Designing an antibody Fv against a DUF6293 domain-containing protein

The target is a DUF6293 domain-containing protein from a Micrarchaeota archaeon, or possibly one domain of it. Its site is mostly helical, with some loop and strand, and mixes charged, polar and nonpolar side chains.

Target sequence: MEFLFRKEPAKVLLFLKGRDSAYLSEIARETGTTYVYVTNYISVLEKKGMVSVESEGKKKMVKLTEKGKDISAHVEEIRRRVE

Starting design: VH: EVQLVQSGAEVKKPGASVKVSCKASGYTITDYSIYWVRQAPGQGLEWIGEILALLDVTNFNEKFKSRATLTVDTSTSTAYLELSSLRSEDTAVYYCARNGDDSYWGQGTLVTVSS VL: DIQMTQSPSSLSASVGDRVTITCKASQNVDEIVAWFQQKPGKAPKGLIRSFGILESGVPSRFSGSGSGTDFTLTISSLQPEDFATYYCQQGFTIGYTFGQGTKVEIK

The two are predicted to dock like this:
């Protein structure tokens, strides 16, 4: 739970909130997070039903689910109020 | 400042185990993966495995999967590599490392396996 | 497993020379290749992280480029302190495969 507000996880989550979809490499580049960290974190979010992952050739595309969109909006609001 | 400080050199006999520690300071150890890499004398770098304690994820090079254990003690901010069933070809310097925007490496731990 | 093949294995160059080291991946690794410098008796030091981005404090004479399978580390004007072994590493798959290394010696 609290990990969603940690610096790196929050950057990834909020980046996805601002988009329809993104490749894993785009997430890593734009958030400054390592690619392997992103893949591990996205796997955790997928197991929690917050994202879906589709393979397009050798790339993986990530989308927020409706649950993911809802949670991301709450994370953003909480960070704004406490920061 | 971020630092990774490893335990001292070890001399082991074939068949024994070794446990190398890697103490992290300057950041919260669960925020990043800790990777283990080794370098045999005069050789290149060989990845062993990684642990991402926050996510409860460990991954291994298949070569080491049956003999290596990675753990993190968050109360002491220390990562551990344990390698069992040692052979002479396991003689190497063992490094812990953390990646991110910038990378950080421990100073290395020489493990010598000899009869 | 993704294999990373560096060339050359070693080279000799003079101070001021432009040095180029290449790294070829056995499969597509997007832009997810890092470069490390290692001096004798020392731990590796990160130079270039994925996407060709310089790590903090690394001199601008170092640059990394490439995508897919072919990657290059360039030292635009070799300095005496650049005398080291260089490794590429892919970070695209779980695990971190290193190239075999390139030793740079100064004439």
């Amino acid at each position: 739970m609290e990990f969603l507000f940690r610096k790196e996880p929050a950057k990834v989550l909020l980046f996805l909130k601002g988009r329809d979809s993104a490749y894993l490499s785009e997430i890593a580049r734009e958030t400054g997070t390592t690619y392997v960290y992103v893949t591990n974190y996205i796997s955790v979010l997928e197991k929690k039903g917050m994202v879906s992952v589709e393979s397009e050739g050798k790339k993986k595309m990530v989308k927020l689910t409706e649950k993911g969109k809802d949670i991301s909006a709450h994370v953003e609001e909480i960070r704004r109020r406490v920061e | 400042e971020v630092q990774l400080v490893q335990s001292g050199a070890e001399v082991k006999k074939p068949g024994a185990s070794v446990k190398v520690s890697c103490k992290a300071s300057g950041y919260t150890i669960t925020d990043y993966s800790i990777y283990w890499v080794r370098q045999a004398p005069g050789q290149g770098l060989e990845w062993i495995g990684e642990i991402l304690a926050l996510l409860d994820v460990t991954n291994f090079n298949e070569k080491f999967k049956s003999r290596a254990t990675l753990t993190v003690d968050t109360s002491t901010s220390t990562a551990y590599l344990e390698l069992s069933s040692l052979r002479s070809e396991d003689t190497a310097v063992y490094y812990c490392a953390r990646n991110g925007d910038d990378s950080y490496w421990g100073q290395g731990t020489l493990v010598t396996v000899s009869s | 497993d993704i294999q990373m093949t560096q060339s050359p294995s070693s080279l000799s160059a003079s101070v001021g020379d432009r040095v180029t080291i290449t790294c070829k991946a056995s499969q597509n690794v997007d832009e997810i290749v890092a470069w490390f410098q290692q001096k004798p008796g020392k731990a590796p030091k990160g130079l270039i992280r994925s996407f060709g981005i310089l790590e903090s404090g690394v001199p601008s004479r170092f640059s990394g480029s490439g995508s897919g399978t072919d990657f290059t580390l360039t030292i635009s004007s070799l300095q005496p302190e650049d005398f080291a072994t260089y490794y590429c590493q892919q970070g695209f798959t779980i695990g971190y495969t290193f190239g075999q290394g390139t030793k740079v010696e100064i004439k």

Every statement about binding here comes from a computed assessment of a predicted structure, with nothing measured. Binder residues are marked VH or VL and numbered sequentially along each chain. Each step changes the best design so far, called the template. At first this is the starting design, which the model cannot place reliably on the target.

What does serine in place of VL Phe51 do, at a CDR-L2 position with no known partners yet? The variant is less likely to bind, by the model, and is dropped. Losing the ring may remove useful nonpolar surface, but neither design has a dependable placement to show this.

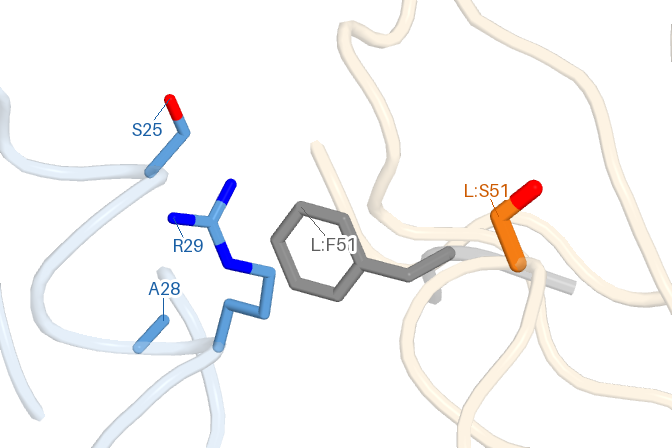
Serine (orange) in place of VL Phe51 (gray), with target Ser25, Ala28 and Arg29 (blue). The close-ups each come from a single predicted structure, whose polar contacts are dashed; the text follows the consensus of the predictions, so the two can differ.

How does lysine fare in place of VL Ile32, a CDR-L1 residue whose contacts are also unknown? By the model, binding becomes less likely, so isoleucine stays. The placement remains uncertain, leaving no contacts to explain the result.

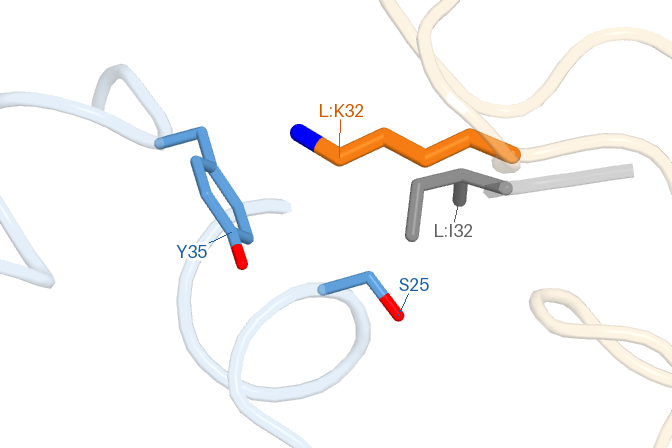
Lysine in place of VL Ile32, overlaid near target Ser25 and Tyr35.

What follows from isoleucine in place of VH Thr30, in CDR-H1, again with no established partner? This design is more likely to bind, by the model, and becomes the template. The Fv now has a definite placement, with VH Ile30 grazing target Arg6. So faint a contact hardly explains the gain, and replacing a hydroxyl with hydrocarbon may instead act on the loop's shape.

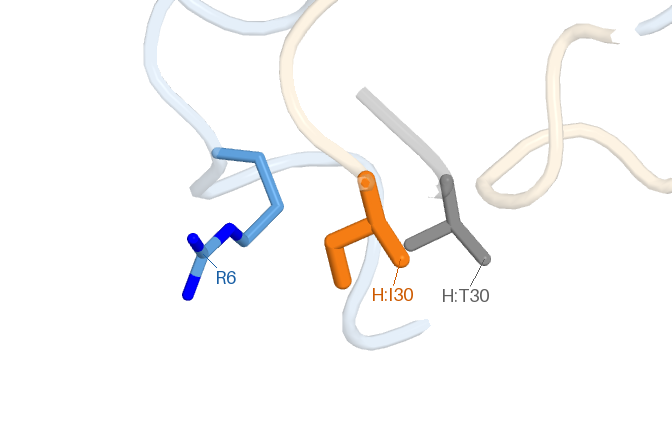
Isoleucine in place of VH Thr30, with target Arg6.

VH Asp101 in CDR-H3 just reaches target Gly32, so what happens with arginine in its place? The model finds binding about as likely as before, and the template stands. The arginine lies near the similarly charged target Lys11, while VH Val57 gains contact with target Asn40. Repulsion and added packing may cancel.

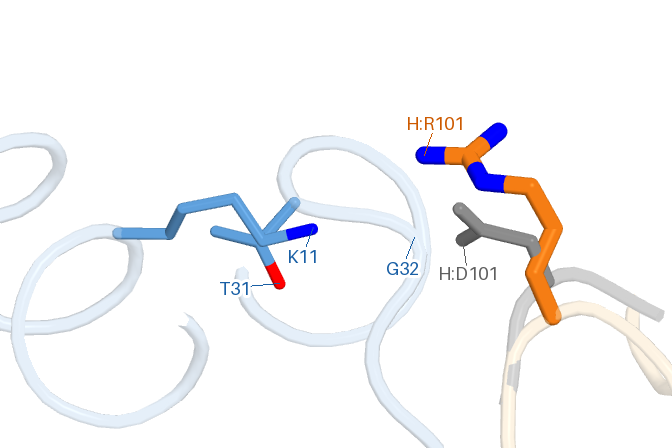
Arginine in place of VH Asp101, with target Lys11, Thr31 and Gly32.

What about isoleucine in place of VH Glu50, a CDR-H2 residue that brushes target Val36? The variant is far less likely to bind, by the model, and is discarded. It has no reliable placement. The glutamate's slight contact does not account for so large a loss, though its polarity or shape may matter locally.

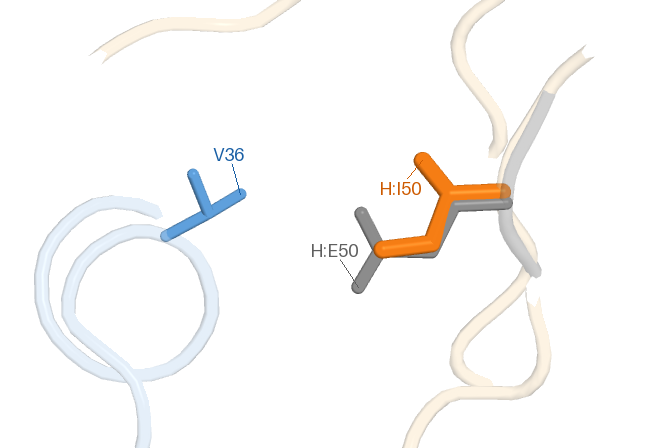
Isoleucine in place of VH Glu50, overlaid near target Val36.

VH Leu52 in CDR-H2 rests against target Tyr37; what does lysine do in its place? Binding is far less likely, by the model, and leucine is kept. The Fv no longer settles in a definite position, plausibly because a charge is costly to bury where a nonpolar side chain covers the ring.

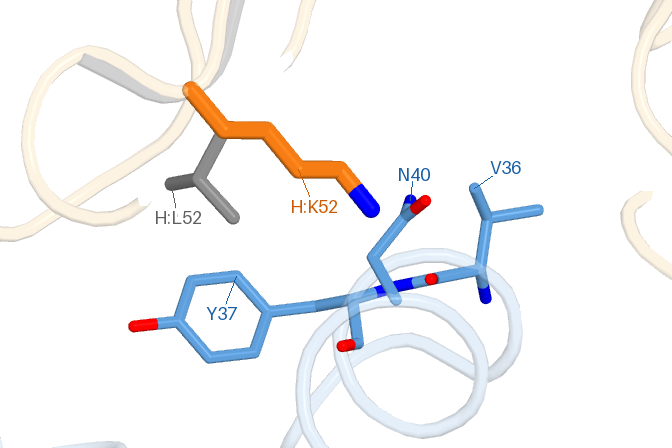
Lysine in place of VH Leu52, overlaid near target Val36, Tyr37 and Asn40.

How does phenylalanine fare in place of VL Ile32, which in this template lies against target Tyr35? The model makes this variant far less likely to bind, and it is set aside. Its placement is uncertain, perhaps because the ring is too bulky. Together with the lysine result, this suggests a space suited to a compact nonpolar side chain.

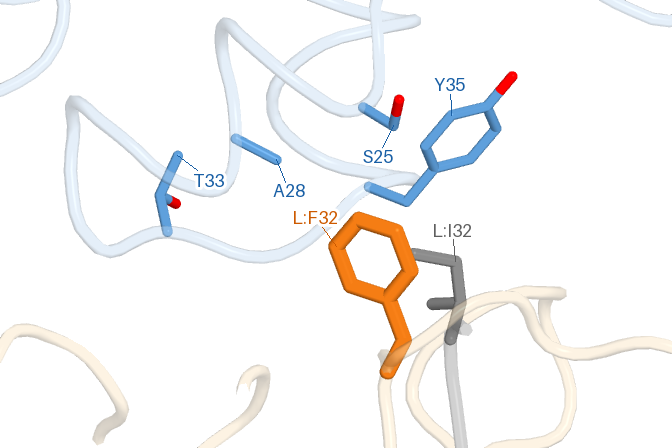
Phenylalanine in place of VL Ile32, with target Ser25, Ala28, Thr33 and Tyr35.

VH Asp31 in CDR-H1 forms a salt bridge with target Arg6, so what comes of tyrosine in its place? By the model, the design is far less likely to bind, and aspartate stays. No dependable arrangement remains. Neutral tyrosine cannot reproduce the charge pair, which probably helps anchor this loop.

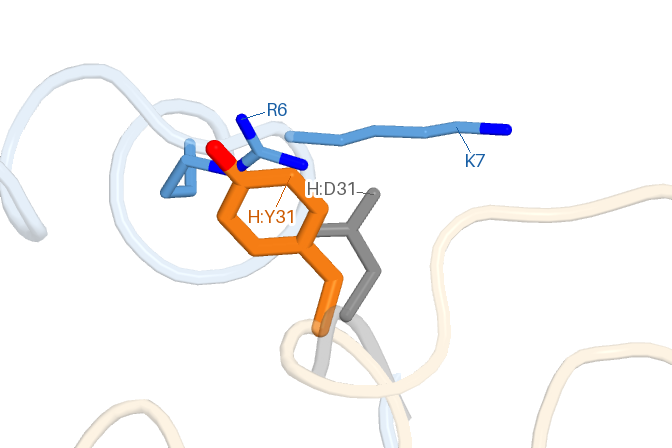
Tyrosine in place of VH Asp31, overlaid near target Arg6 and Lys7.

What does phenylalanine do in place of VL Asn28, a CDR-L1 residue with no consistent target partner? Binding becomes more likely, by the model, and the change joins VH Ile30 in the template. The ring lies against target Lys58 and Lys59. Lysine has a long hydrocarbon stem below its charge, and covering these stems probably adds useful packing.

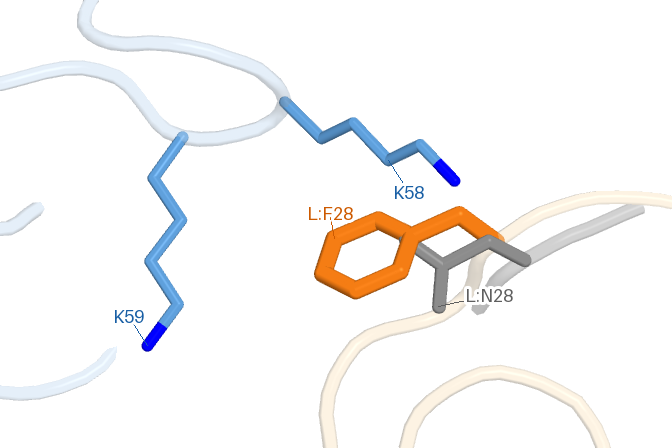
Phenylalanine in place of VL Asn28, with target Lys58 and Lys59.

VH Ser33 in CDR-H1 also lacks a regular partner; how does lysine fare in its place? The result is far less likely to bind, by the model, so serine remains. The Fv cannot be placed reliably. No lost serine contact explains this, but a long, charged side chain may not fit here.

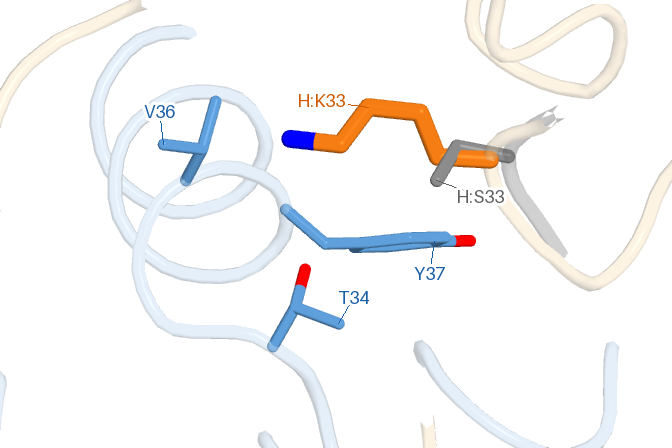
Lysine in place of VH Ser33, overlaid near target Thr34, Val36 and Tyr37.

What happens with aspartate in place of VL Phe51, whose ring now covers target Ser25, Ala28 and Arg29? The model judges binding less likely, and phenylalanine is retained. Aspartate only skims target Ala28, Arg29 and Thr33. Elsewhere, VH Leu55 shifts from target Tyr37 to Val44, target Asn40 trades packing with VH Leu52 for a hydrogen bond with VH Asn59, and VL Asp30 meets target Lys59. Since serine also loses ground, this helix face seems to prefer a broad nonpolar partner.

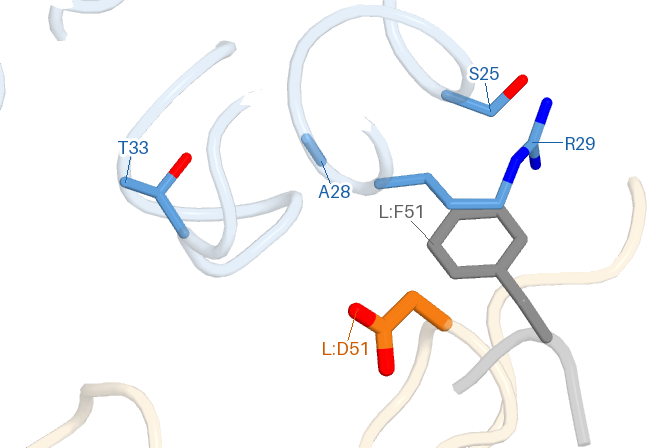
Aspartate in place of VL Phe51, with target Ser25, Ala28, Arg29 and Thr33.

VH Leu52 now contacts target Tyr37 and Asn40, so what does phenylalanine do in its place? The variant is about equally likely to bind, by the model, and the template keeps leucine. The ring holds both contacts and also reaches target Val36. Given the lysine result, nonpolar character appears to matter more here than exact size.

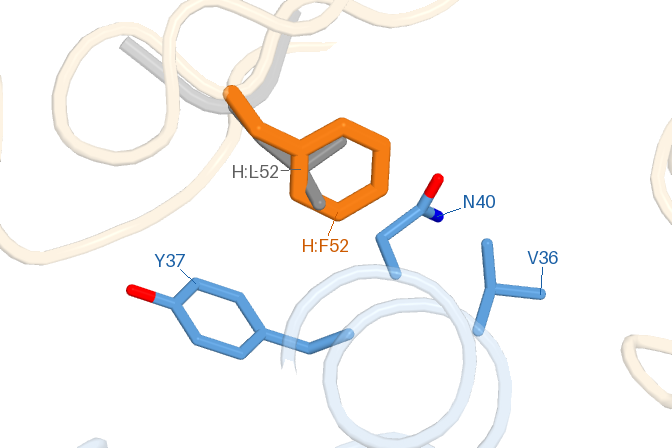
Phenylalanine in place of VH Leu52, with target Val36, Tyr37 and Asn40.

What about phenylalanine in place of VH Glu50, still in light contact with target Val36? By the model, binding is far less likely, and glutamate stays. As with isoleucine, the placement becomes unreliable. The two nonpolar replacements suggest a need for polarity that the contact with target Val36 does not reveal.

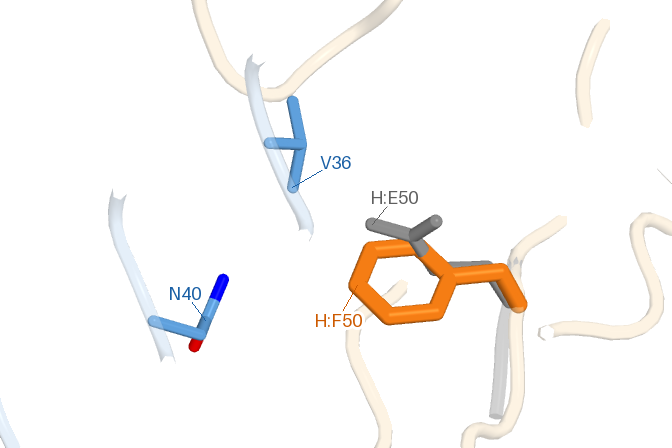
Phenylalanine in place of VH Glu50, overlaid near target Val36 and Asn40.

VH Thr28 in CDR-H1 grazes target Arg6; what follows from aspartate in its place? The modelled likelihood of binding is essentially unchanged, and the change is not adopted. Aspartate forms a salt bridge with target Arg6, while VH Leu55 loses contact with target Tyr37. These may offset each other, or a second acid may add little beside VH Asp31.

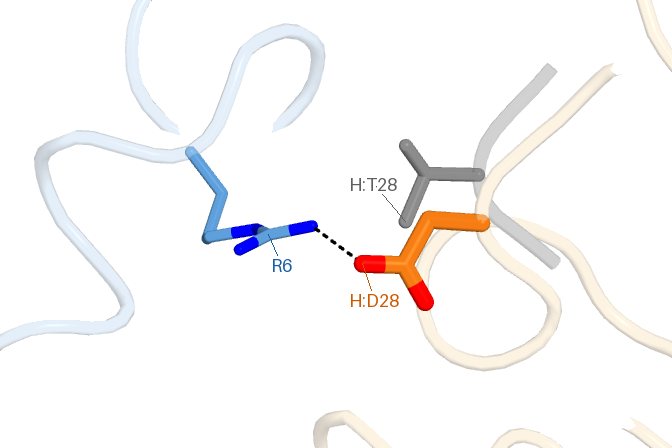
Aspartate in place of VH Thr28, with target Arg6.

How does asparagine fare in place of VL Thr93, a CDR-L3 residue that just reaches target Val36? Binding is about as likely as before, by the model, and threonine is kept. Asparagine makes no lasting target contact, suggesting that the original touch contributes little.

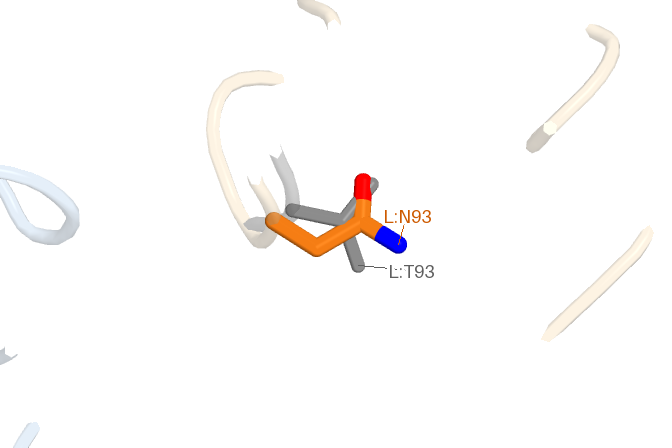
Asparagine in place of VL Thr93, with no target residue near enough to draw.

VL Phe92 in CDR-L3 sits against target Tyr35, so what does tyrosine do in its place? The design is more likely to bind, by the model, and becomes the template. The ring keeps its partner, and the residue gains a hydrogen bond to the backbone of target Lys58. VH Glu50 and VH Asn59 gain hydrogen bonds to target Asn40, which loses packing with VH Leu52 and VH Leu55; the latter also leaves target Tyr37. The added hydroxyl probably helps directly, though the rearrangement may contribute.

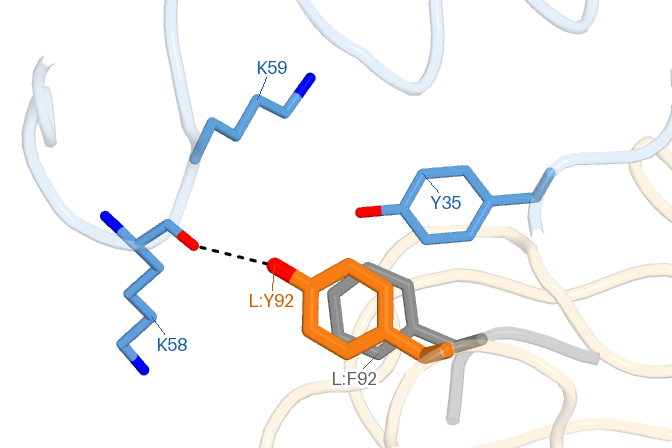
Tyrosine in place of VL Phe92, with target Tyr35, Lys58 and Lys59.

What comes of serine in place of VH Gly100, which brushes target Thr34 from CDR-H3? The model finds binding more likely, and the change is kept. Serine touches target Thr34 just as lightly, so contacts do not explain the gain. Being less flexible than glycine, it may steady the loop.

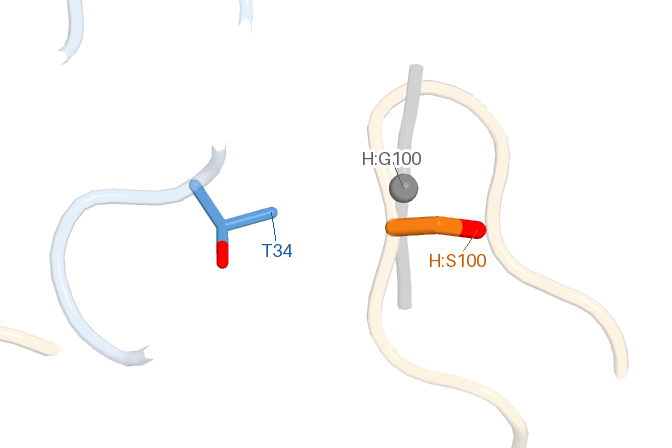
Serine in place of VH Gly100, with target Thr34.

The best design overall combines VH Ile30, VH Ser100, VL Phe28 and VL Tyr92. By the model, it is far more likely to bind than the start, and its interface is predicted with confidence.

Final design: VH: EVQLVQSGAEVKKPGASVKVSCKASGYTIIDYSIYWVRQAPGQGLEWIGEILALLDVTNFNEKFKSRATLTVDTSTSTAYLELSSLRSEDTAVYYCARNSDDSYWGQGTLVTVSS VL: DIQMTQSPSSLSASVGDRVTITCKASQFVDEIVAWFQQKPGKAPKGLIRSFGILESGVPSRFSGSGSGTDFTLTISSLQPEDFATYYCQQGYTIGYTFGQGTKVEIK

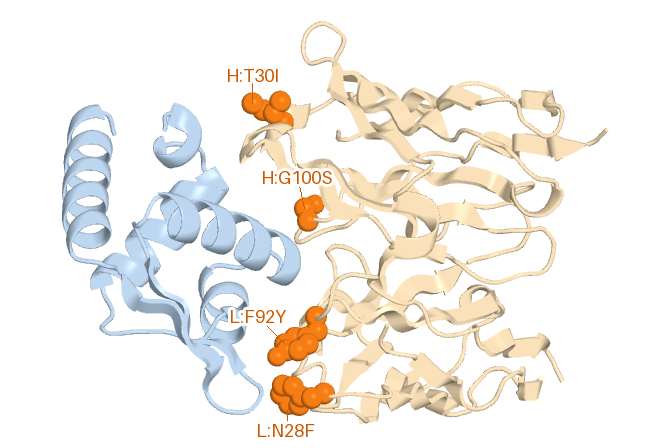
The whole final complex, with the target pale blue, the binder pale orange and the side chains that differ from the start as orange spheres.

On VL, the predictions favor aromatic rings: Phe28 against target Lys58 and Lys59, Phe51 over target Ser25, Ala28 and Arg29, and Tyr92 against target Tyr35 with a hydrogen bond to the target backbone. Compact VL Ile32 also meets target Tyr35. Salt bridges from VL Asp30 to target Lys59 and from VL Glu31 to target Arg29 accompany this packing, though no step tests them.

On VH, they favor an acid at position 31 for target Arg6, a nonpolar side chain at 52 for target Tyr37, and glutamate at 50, which ends up hydrogen bonded to target Asn40. The untested VH Leu54 and VH Leu55 cover target Phe3, while VH Ile30 and VH Ser100 may help indirectly. The predictions argue against small polar residues at VL 51, lysine or phenylalanine at VL 32, lysine at VH 33 or VH 52, and trading the acids at VH 31 and VH 50 for largely nonpolar side chains.